# Fitting a nanobody to a nucleotide excision repair endonuclease

A binder at this site had to deal with charged side chains, exposed backbone and nonpolar groups lying close together. Polar groups pay a price for leaving water unless they find new partners, while nonpolar groups need a close fit. The target was a nucleotide excision repair endonuclease from Anoxybacillus, possibly a single domain of it, and the binder was a nanobody. All structures described here, and all gains, losses and ties, were computed rather than measured.

Target sequence: MIKIDVPKEDIAVRVNNIELIPRKSGIYLLYGEDKNLLYIGKAENLRDRVKVHVSGQDFSSRKFSRLIQSISCIFVSCPMERDIYETYMINVLKPSFNTKKVYLYESEIMKNRRLKRRKKIEEENPLRFEKNVIDINIPDDFSL

Starting nanobody: EVQLVESGGGLVQAGGSLRLSCVASGITISNRNMAWYRQPPGNERDWVATIGENNKHYADSVKGRFTVSRDNAKNTLYLQMNSLEPEDTATYYCWDYKDQIWGQGTLVTVSS

A model of the two together, with the target as the first chain:
């Protein structure tokens, strides 16, 4: 696997200070409680994009918008570099709620979708899965 | 207790220069991301410049005219402002991203 030197974060703000994020292009990292990494994205306007996530108006962030406690940003003016850094950082840092550009792990939202679909199939076809009851430890978390 | 104290503001003619200082206490600024913001009269605070460990960033409106720097021995952040314009009139604030604290501000007035 290639290794890319990712720039250090340039700014970090708590969620009540998102208006202090500059209107610059770059990468944003959304953190929840105890610095749990929720989501990584890129934007041409970091302030506007982060405000959309925090407000819960974007479909992609509705599942975690209320969890956001802090935001870090990396200023990256080149669109190609933003794509490269975003993809690399998602797969190295493994944020919980990304679904696109996820190649090297299963995110929590992807895992919950898979387990929900598997449980629905088992409920629709109970005889097919009966022989595996002893070996299955099925979690009840089927949605986000 | 963490404190940031800005100084160096004043009245200056358009085209002139000022250097602002932000003296920090209770923290060591050498490895911190720090910023300058400004608040024009009757407006919200606007980002001016950020200095990190190895990089600097500027708002487009000040790029080429302003320089952010720090003196680690004095634990002081600087903003060198050259070619000042009346639109640069504002209260200038120092900001520490890690502790989320402001200084009390220093007023810069640029007369035409």
């Amino acid at each position: 696997m290639i290794k890319i030197d990712v720039p250090k974060e340039d700014i970090a703000v708590r969620v009540n200070n998102i208006e202090l994020i500059p209107r610059k292009s770059g990468i944003y990292l959304l953190y929840g409680e105890d610095k749990n990494l929720l989501y990584i994205g890129k934007a041409e306007n970091l302030r506007d994009r982060v405000k959309v996530h925090v407000s819960g108006q974007d479909f992609s962030s509705r599942k975690f918008s209320r969890l956001i406690q802090s935001i870090s940003c990396i200023f990256v003016s080149c669109p190609m570099e933003r794509d490269i850094y975003e993809t690399y950082m998602i797969n190295v840092l493994k944020p919980s709620f990304n679904t696109k550009k996820v190649y090297l792990y299963e995110s929590e939202i992807m895992k919950n979708r898979r387990l929900k679909r598997r449980k629905k199939i088992e409920e629709e076809n109970p005889l097919r899965f009966e022989k595996n009851v002893i070996d299955i430890n099925i979690p009840d978390d089927f949605s986000l | 207790e963490v404190q940031l104290v800005e100084s160096g503001g004043g009245l200056v003619q358009a085209g002139g220069s000022l250097r602002l200082s932000c003296v920090a206490s209770g923290i060591t600024i050498s490895n911190r991301n720090m910023a300058w913001y400004r608040q024009p009269p009757g407006n919200e605070r606007d980002w001016v410049a950020t200095i990190g460990e190895n990089n600097k960033h500027y708002a487009d409106s000040v790029k080429g005219r302003f320089t952010v720097s720090r003196d680690n021995a004095k634990n002081t952040l600087y903003l060198q402002m050259n070619s000042l314009e009346p639109e640069d009139t504002a209260t200038y604030y120092c900001w520490d991203y890690k502790d989320q604290i402001w200084g009390q501000g220093t007023l810069v007035t640029v007369s035409s």

Residues are numbered sequentially along each chain, without an antibody numbering scheme.

In the starting model, the binder's Asn33 in CDR1 and its Asn55 and His57 in CDR2 gathered around target Asp10, while binder Glu53 formed a salt bridge with target Lys8. In CDR3, Tyr97 and Gln100 lay along the target strand from Ile11 to Arg14. The binder's Tyr37, Trp95 and Trp102 met target Leu20, and its Trp47 rested on target Pro22 and Lys24.

Each candidate was made from, and compared with, the best design so far, called the reference. At first this was the starting nanobody.

## N33G

Consider N33G. Relative to the reference, predicted affinity was neither appreciably raised nor lowered. Binder Asn33 had hydrogen-bonded to the backbone of target Glu9 and Asp10 and packed against Asp10. Glycine, which has no side chain, kept no lasting contact. The asparagine's bonds may have done little more than repay the cost of shedding water. The change was not kept.

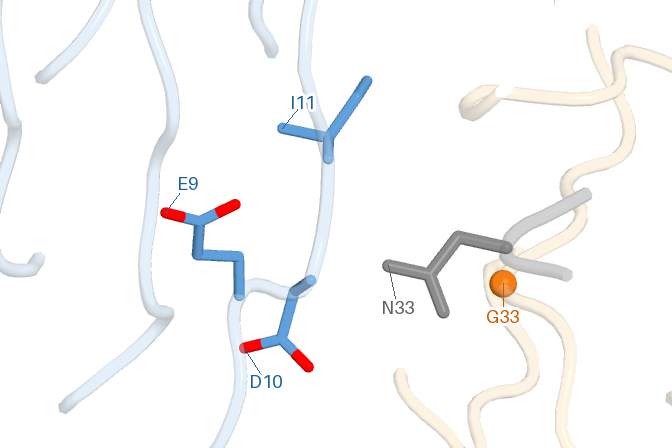
N33G near target Glu9, Asp10 and Ile11, with the old side chain gray, the new residue orange and the target blue, as in all the close-ups. Each close-up shows one of several predicted models, with close polar atoms joined by dashes; some don't hold up in repeat predictions, and the text doesn't count them.

## N33S

For predicted binding to the target, N33S was essentially inconsequential. Serine can form hydrogen bonds, but it is shorter than asparagine and only grazed target Glu9 and Asp10. This again suggested that Asn33 contributed little on balance. The reference stood.

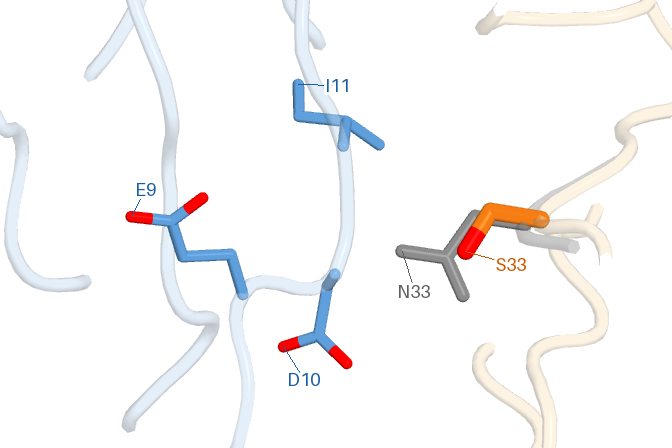
N33S beside target Glu9, Asp10 and Ile11.

## H57E

The H57E change seemed to hurt predicted binding severely. Binder His57 had hydrogen-bonded to target Asp10 and packed against both Asp10 and Phe75. The candidate could not be placed reliably on the target, so its contacts were unknown. Glutamate would plausibly be repelled by the aspartate, and it offers no ring to lay against the phenylalanine. His57 was retained.

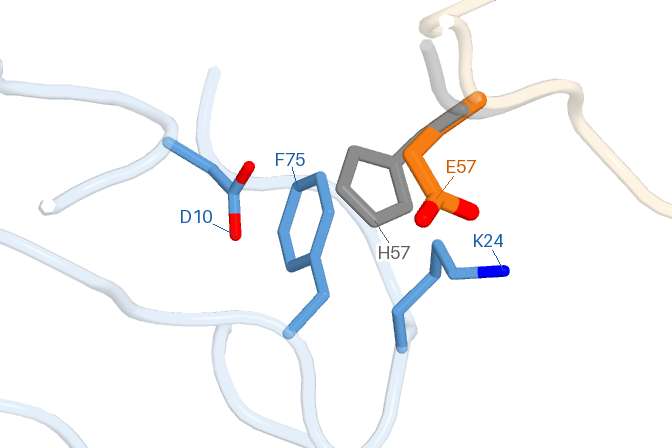
H57E with target Asp10, Lys24 and Phe75.

## Y58K and Y97K

With Y58K and Y97K in place, predicted binding fell sharply. Binder Tyr58 had only brushed target Lys24, whereas Tyr97 had packed on target Ile11 and Val13. No dependable binding geometry emerged. One new lysine might have faced a like charge and the other a nonpolar patch, but their effects could not be separated. Both were discarded.

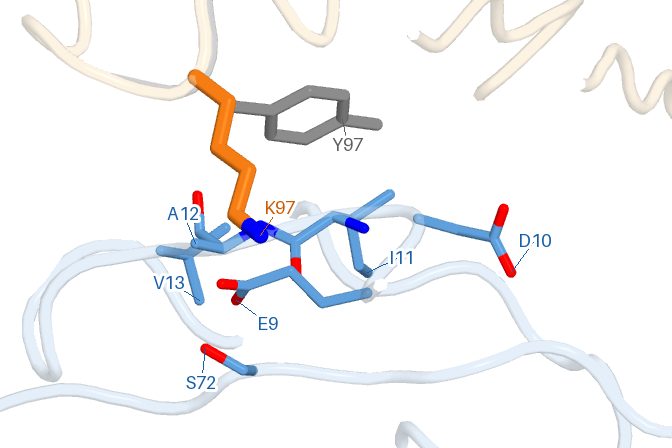
Y97K, laid onto the reference pose, with target Glu9, Asp10, Ile11, Ala12, Val13 and Ser72.

## E53I and Y97F

The bottom line on E53I with Y97F was that predicted binding was about the same. Binder Ile53 gave up the salt bridge to target Lys8 and found no stable replacement. Phe97 stayed on target Ile11 and touched Ala12 instead of Val13, while binder Gln100 lost its hydrogen bond to target Asn17. Unless the changes offset each other, neither the salt bridge nor the tyrosine hydroxyl was essential in this design. Neither change was carried forward.

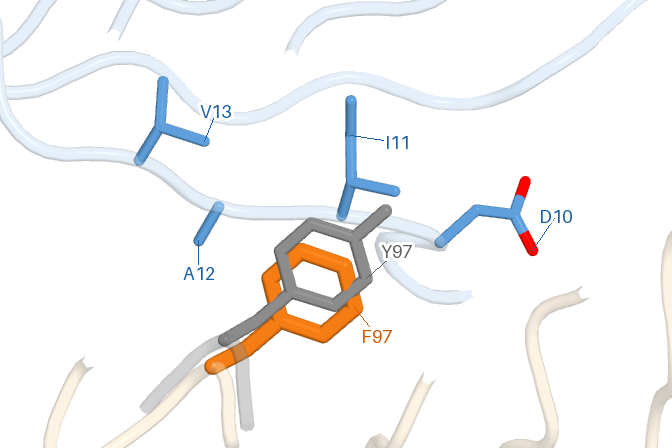
Y97F against target Asp10, Ile11, Ala12 and Val13.

## Y97L and D99T

Consider next Y97L with D99T. Predicted affinity remained close to that of the reference. Binder Leu97 packed on target Glu9, Ile11 and Ala12, which suggested that a sizeable aliphatic group could stand in for the ring. Asp99 had scarcely reached target Arg14, and Thr99 made no persistent contact. Elsewhere, the binder lost Asn33's bond to the Asp10 backbone, Trp95's packing on Leu20 and Gln100's packing on Arg14. The reference was unchanged.

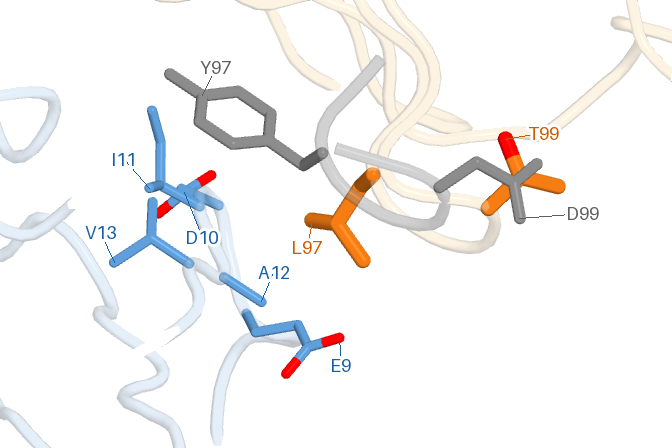
Y97L and D99T with target Glu9, Asp10, Ile11, Ala12 and Val13.

## Q100S

For modelled binding, Q100S made no real difference. Binder Gln100 had packed on target Val13 and Arg14 and hydrogen-bonded to the Arg14 backbone and to Asn17. Serine came only fleetingly near Arg14 and Asn17. As at position 33, a well-connected residue proved replaceable, perhaps because water satisfied these polar groups about as well. Gln100 stayed.

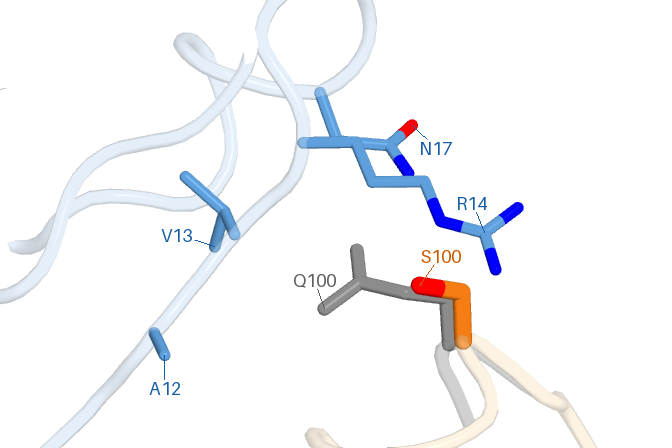
Q100S near target Ala12, Val13, Arg14 and Asn17.

## T50E and D99G

The T50E and D99G changes together appeared to weaken predicted binding greatly. Binder Thr50 had lightly touched target Asp10 and Ile11, and Asp99 had made only its marginal contact with Arg14. The candidate's placement was uncertain. Glutamate may have brought a negative charge too near Asp10, or glycine may have loosened CDR3. Neither explanation was tested alone, and the pair was dropped.

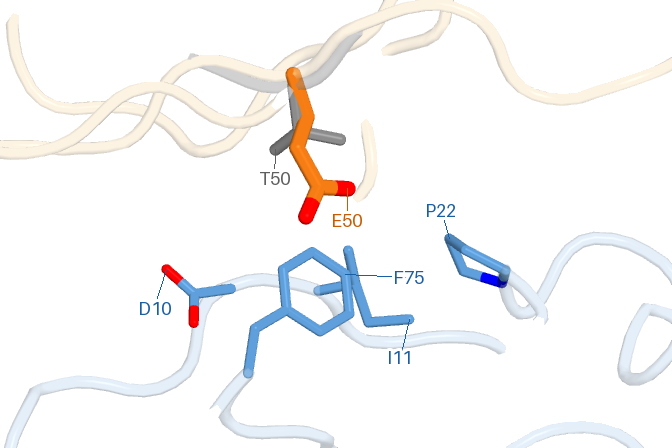
T50E, laid onto the reference pose, with target Asp10, Ile11, Pro22 and Phe75.

## T50M and H57I

With T50M and H57I present, computed binding dropped steeply, and no trustworthy complex was obtained. Isoleucine could not reproduce the hydrogen bond from binder His57 to target Asp10, and methionine may have crowded the space Thr50 had occupied by Asp10 and Ile11. Neither change added a charge, so lost bonding or poor shape seemed likelier than repulsion. The reference stood.

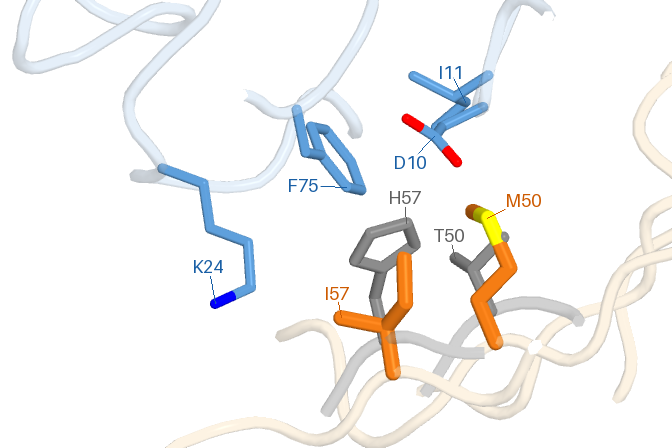
H57I and T50M with target Asp10, Ile11, Lys24 and Phe75.

## N55F

The verdict on N55F was much poorer predicted binding. Binder Asn55 had hydrogen-bonded to target Asp10, and the phenylalanine candidate had no well-defined position on the target. A bulky ring without a hydrogen-bond donor is probably a poor neighbor for a carboxylate, although it could also have distorted CDR2. Asn55 was retained.

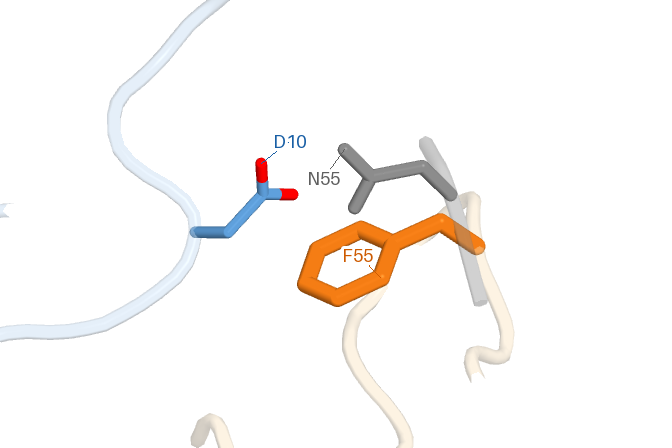
N55F beside target Asp10.

## H57L and Y97V

Consider H57L with Y97V. Predicted affinity was lowered, and the binding geometry was again in doubt. Leucine removed binder His57's means of hydrogen-bonding to target Asp10, while valine offered less surface than Tyr97 for covering target Ile11 and Val13. Every replacement of His57 had fared badly, though only H57E was tested alone. Both changes were discarded.

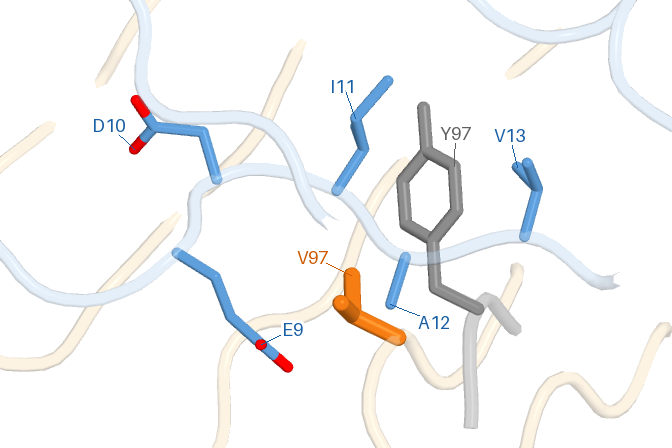
Y97V with target Glu9, Asp10, Ile11, Ala12 and Val13.

## K56P and W95Y

For predicted binding, K56P with W95Y was strongly beneficial. The contacts of the changed residues did not explain this: neither Lys56 nor Pro56 held on to the target, and Tyr95 packed on target Leu20 as Trp95 had.

The visible differences lay elsewhere in CDR2. Binder Glu53 now packed on target Lys8, and binder Asn54 hydrogen-bonded to the Lys8 backbone and to Asp10, while Asn55 lost its own bond to Asp10. Proline restricts the backbone and may have settled the loop into this arrangement. The smaller ring at position 95 might also have let the binder seat differently, so neither change could take sole credit. This candidate became the reference.

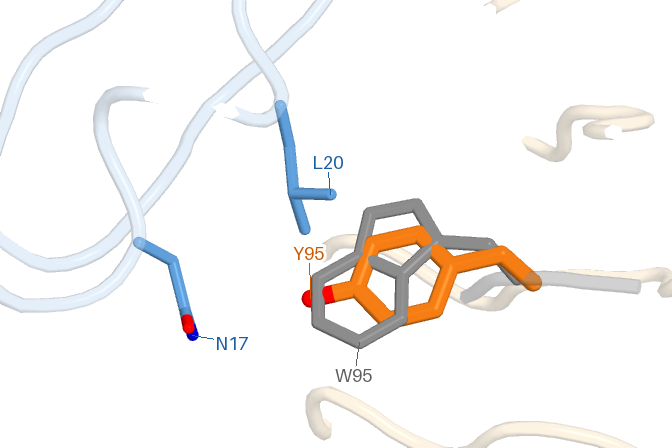
W95Y with target Asn17 and Leu20.

## E53T and Y97S

The E53T and Y97S changes seemed to hurt predicted binding. Binder Glu53 had both packed against and paired with target Lys8, which Thr53 hardly reached. Ser97 kept contact with target Ile11 and Ala12 but lost Val13, and binder Tyr95 came away from target Leu20. New packing by binder Tyr37 on Ile11, Thr50 on Asp10 and Gln100 on Val13 evidently did not compensate. Either shortened side chain could have been responsible, and neither was kept.

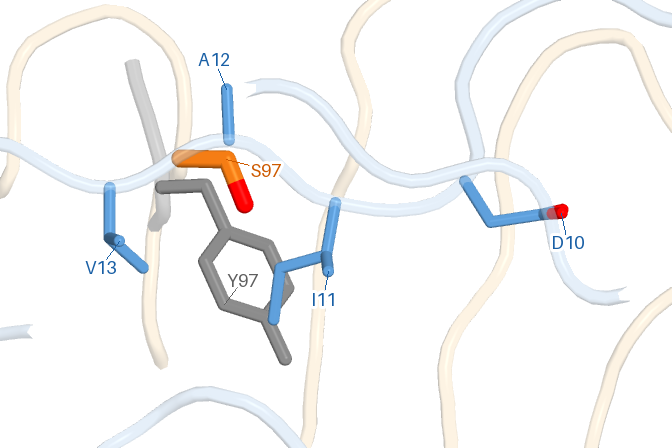
Y97S against target Asp10, Ile11, Ala12 and Val13.

## N33Q

With N33Q in place, predicted binding rose. In the reference, binder Asn33 had bonded to the backbone of target Glu9 and packed on Asp10. Gln33 kept both interactions, added hydrogen bonds to the Glu9 side chain and the Ala12 backbone, and packed on Ile11. Binder Trp47 lost a contact with target Phe75.

Glutamine carries the same amide one carbon farther out, and that reach probably explained the gain. Shortening this residue had cost little in the starting design, consistent with asparagine being too short to exploit the site fully. This candidate became the reference.

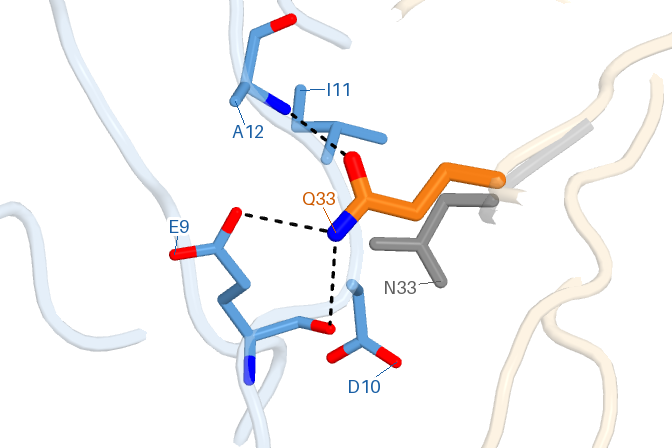
N33Q with target Glu9, Asp10, Ile11 and Ala12.

## E53R and Y97F

The net result of E53R with Y97F was far poorer predicted binding. Binder Arg53 still packed on target Lys8, but a salt bridge had become a meeting of positive charges. Phe97 packed on target Ile11 and Val13 just as tyrosine had, and binder Gln33 lost its packing on Asp10. Because Y97F had been tolerated alongside uncharged Ile53, repulsion was the likelier cause, although that comparison involved an earlier reference. Neither change was kept.

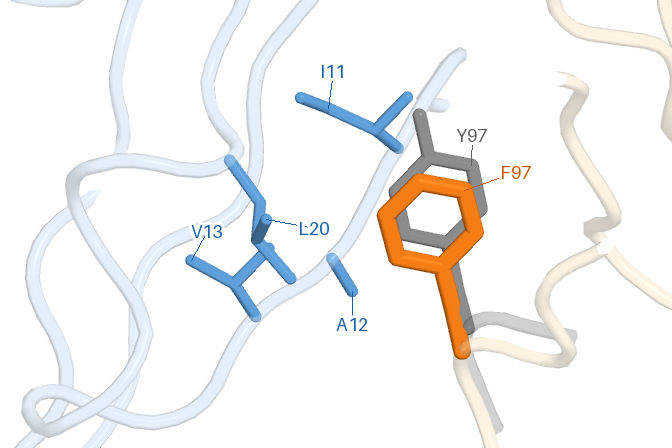
Y97F with target Ile11, Ala12, Val13 and Leu20.

## K56P, W95Y and N33Q together

The best design overall carried K56P, W95Y and N33Q. It was predicted to bind far better than the starting nanobody, and its interface was modelled with confidence.

Final nanobody: EVQLVESGGGLVQAGGSLRLSCVASGITISNRQMAWYRQPPGNERDWVATIGENNPHYADSVKGRFTVSRDNAKNTLYLQMNSLEPEDTATYYCYDYKDQIWGQGTLVTVSS

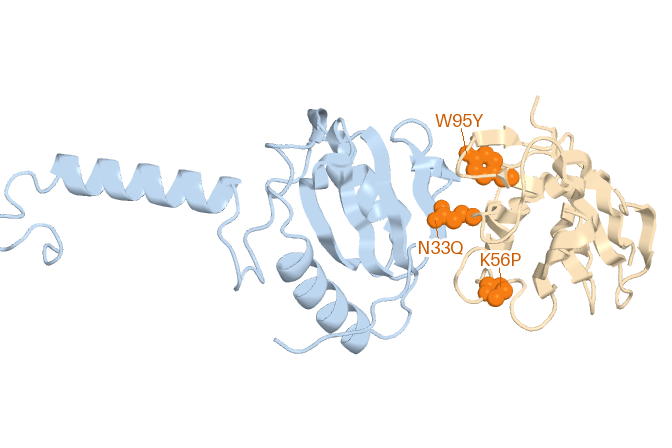
The whole final complex, with the target pale blue, the binder pale orange and the side chains that differ from the start as orange spheres.

## What the predictions favored

The predictions favored hydrogen-bonding partners around target Lys8 to Ala12. On the binder, these were a long amide at position 33, asparagine at 54, and histidine at 57, which met both Asp10 and Phe75. Glutamate at 53 complemented target Lys8, although an uncharged residue was tolerated there in the starting design. Pro56 and Tyr95 were favored as a pair.

The nonpolar surface was covered by binder Tyr37, Tyr95 and Trp102 around target Leu20, and by Trp47 on Pro22 and Lys24, though of these only position 95 was varied. Position 97 appeared to need a substantial hydrophobic group over target Ile11, with tyrosine, phenylalanine and leucine all tolerated. Position 100 was more forgiving.

The clearest things to avoid were glutamate at binder position 57, phenylalanine at 55 and, by inference, a positive charge facing target Lys8. Paired changes also cautioned against aliphatic residues at 57, longer side chains at 50, and small or charged residues at 97.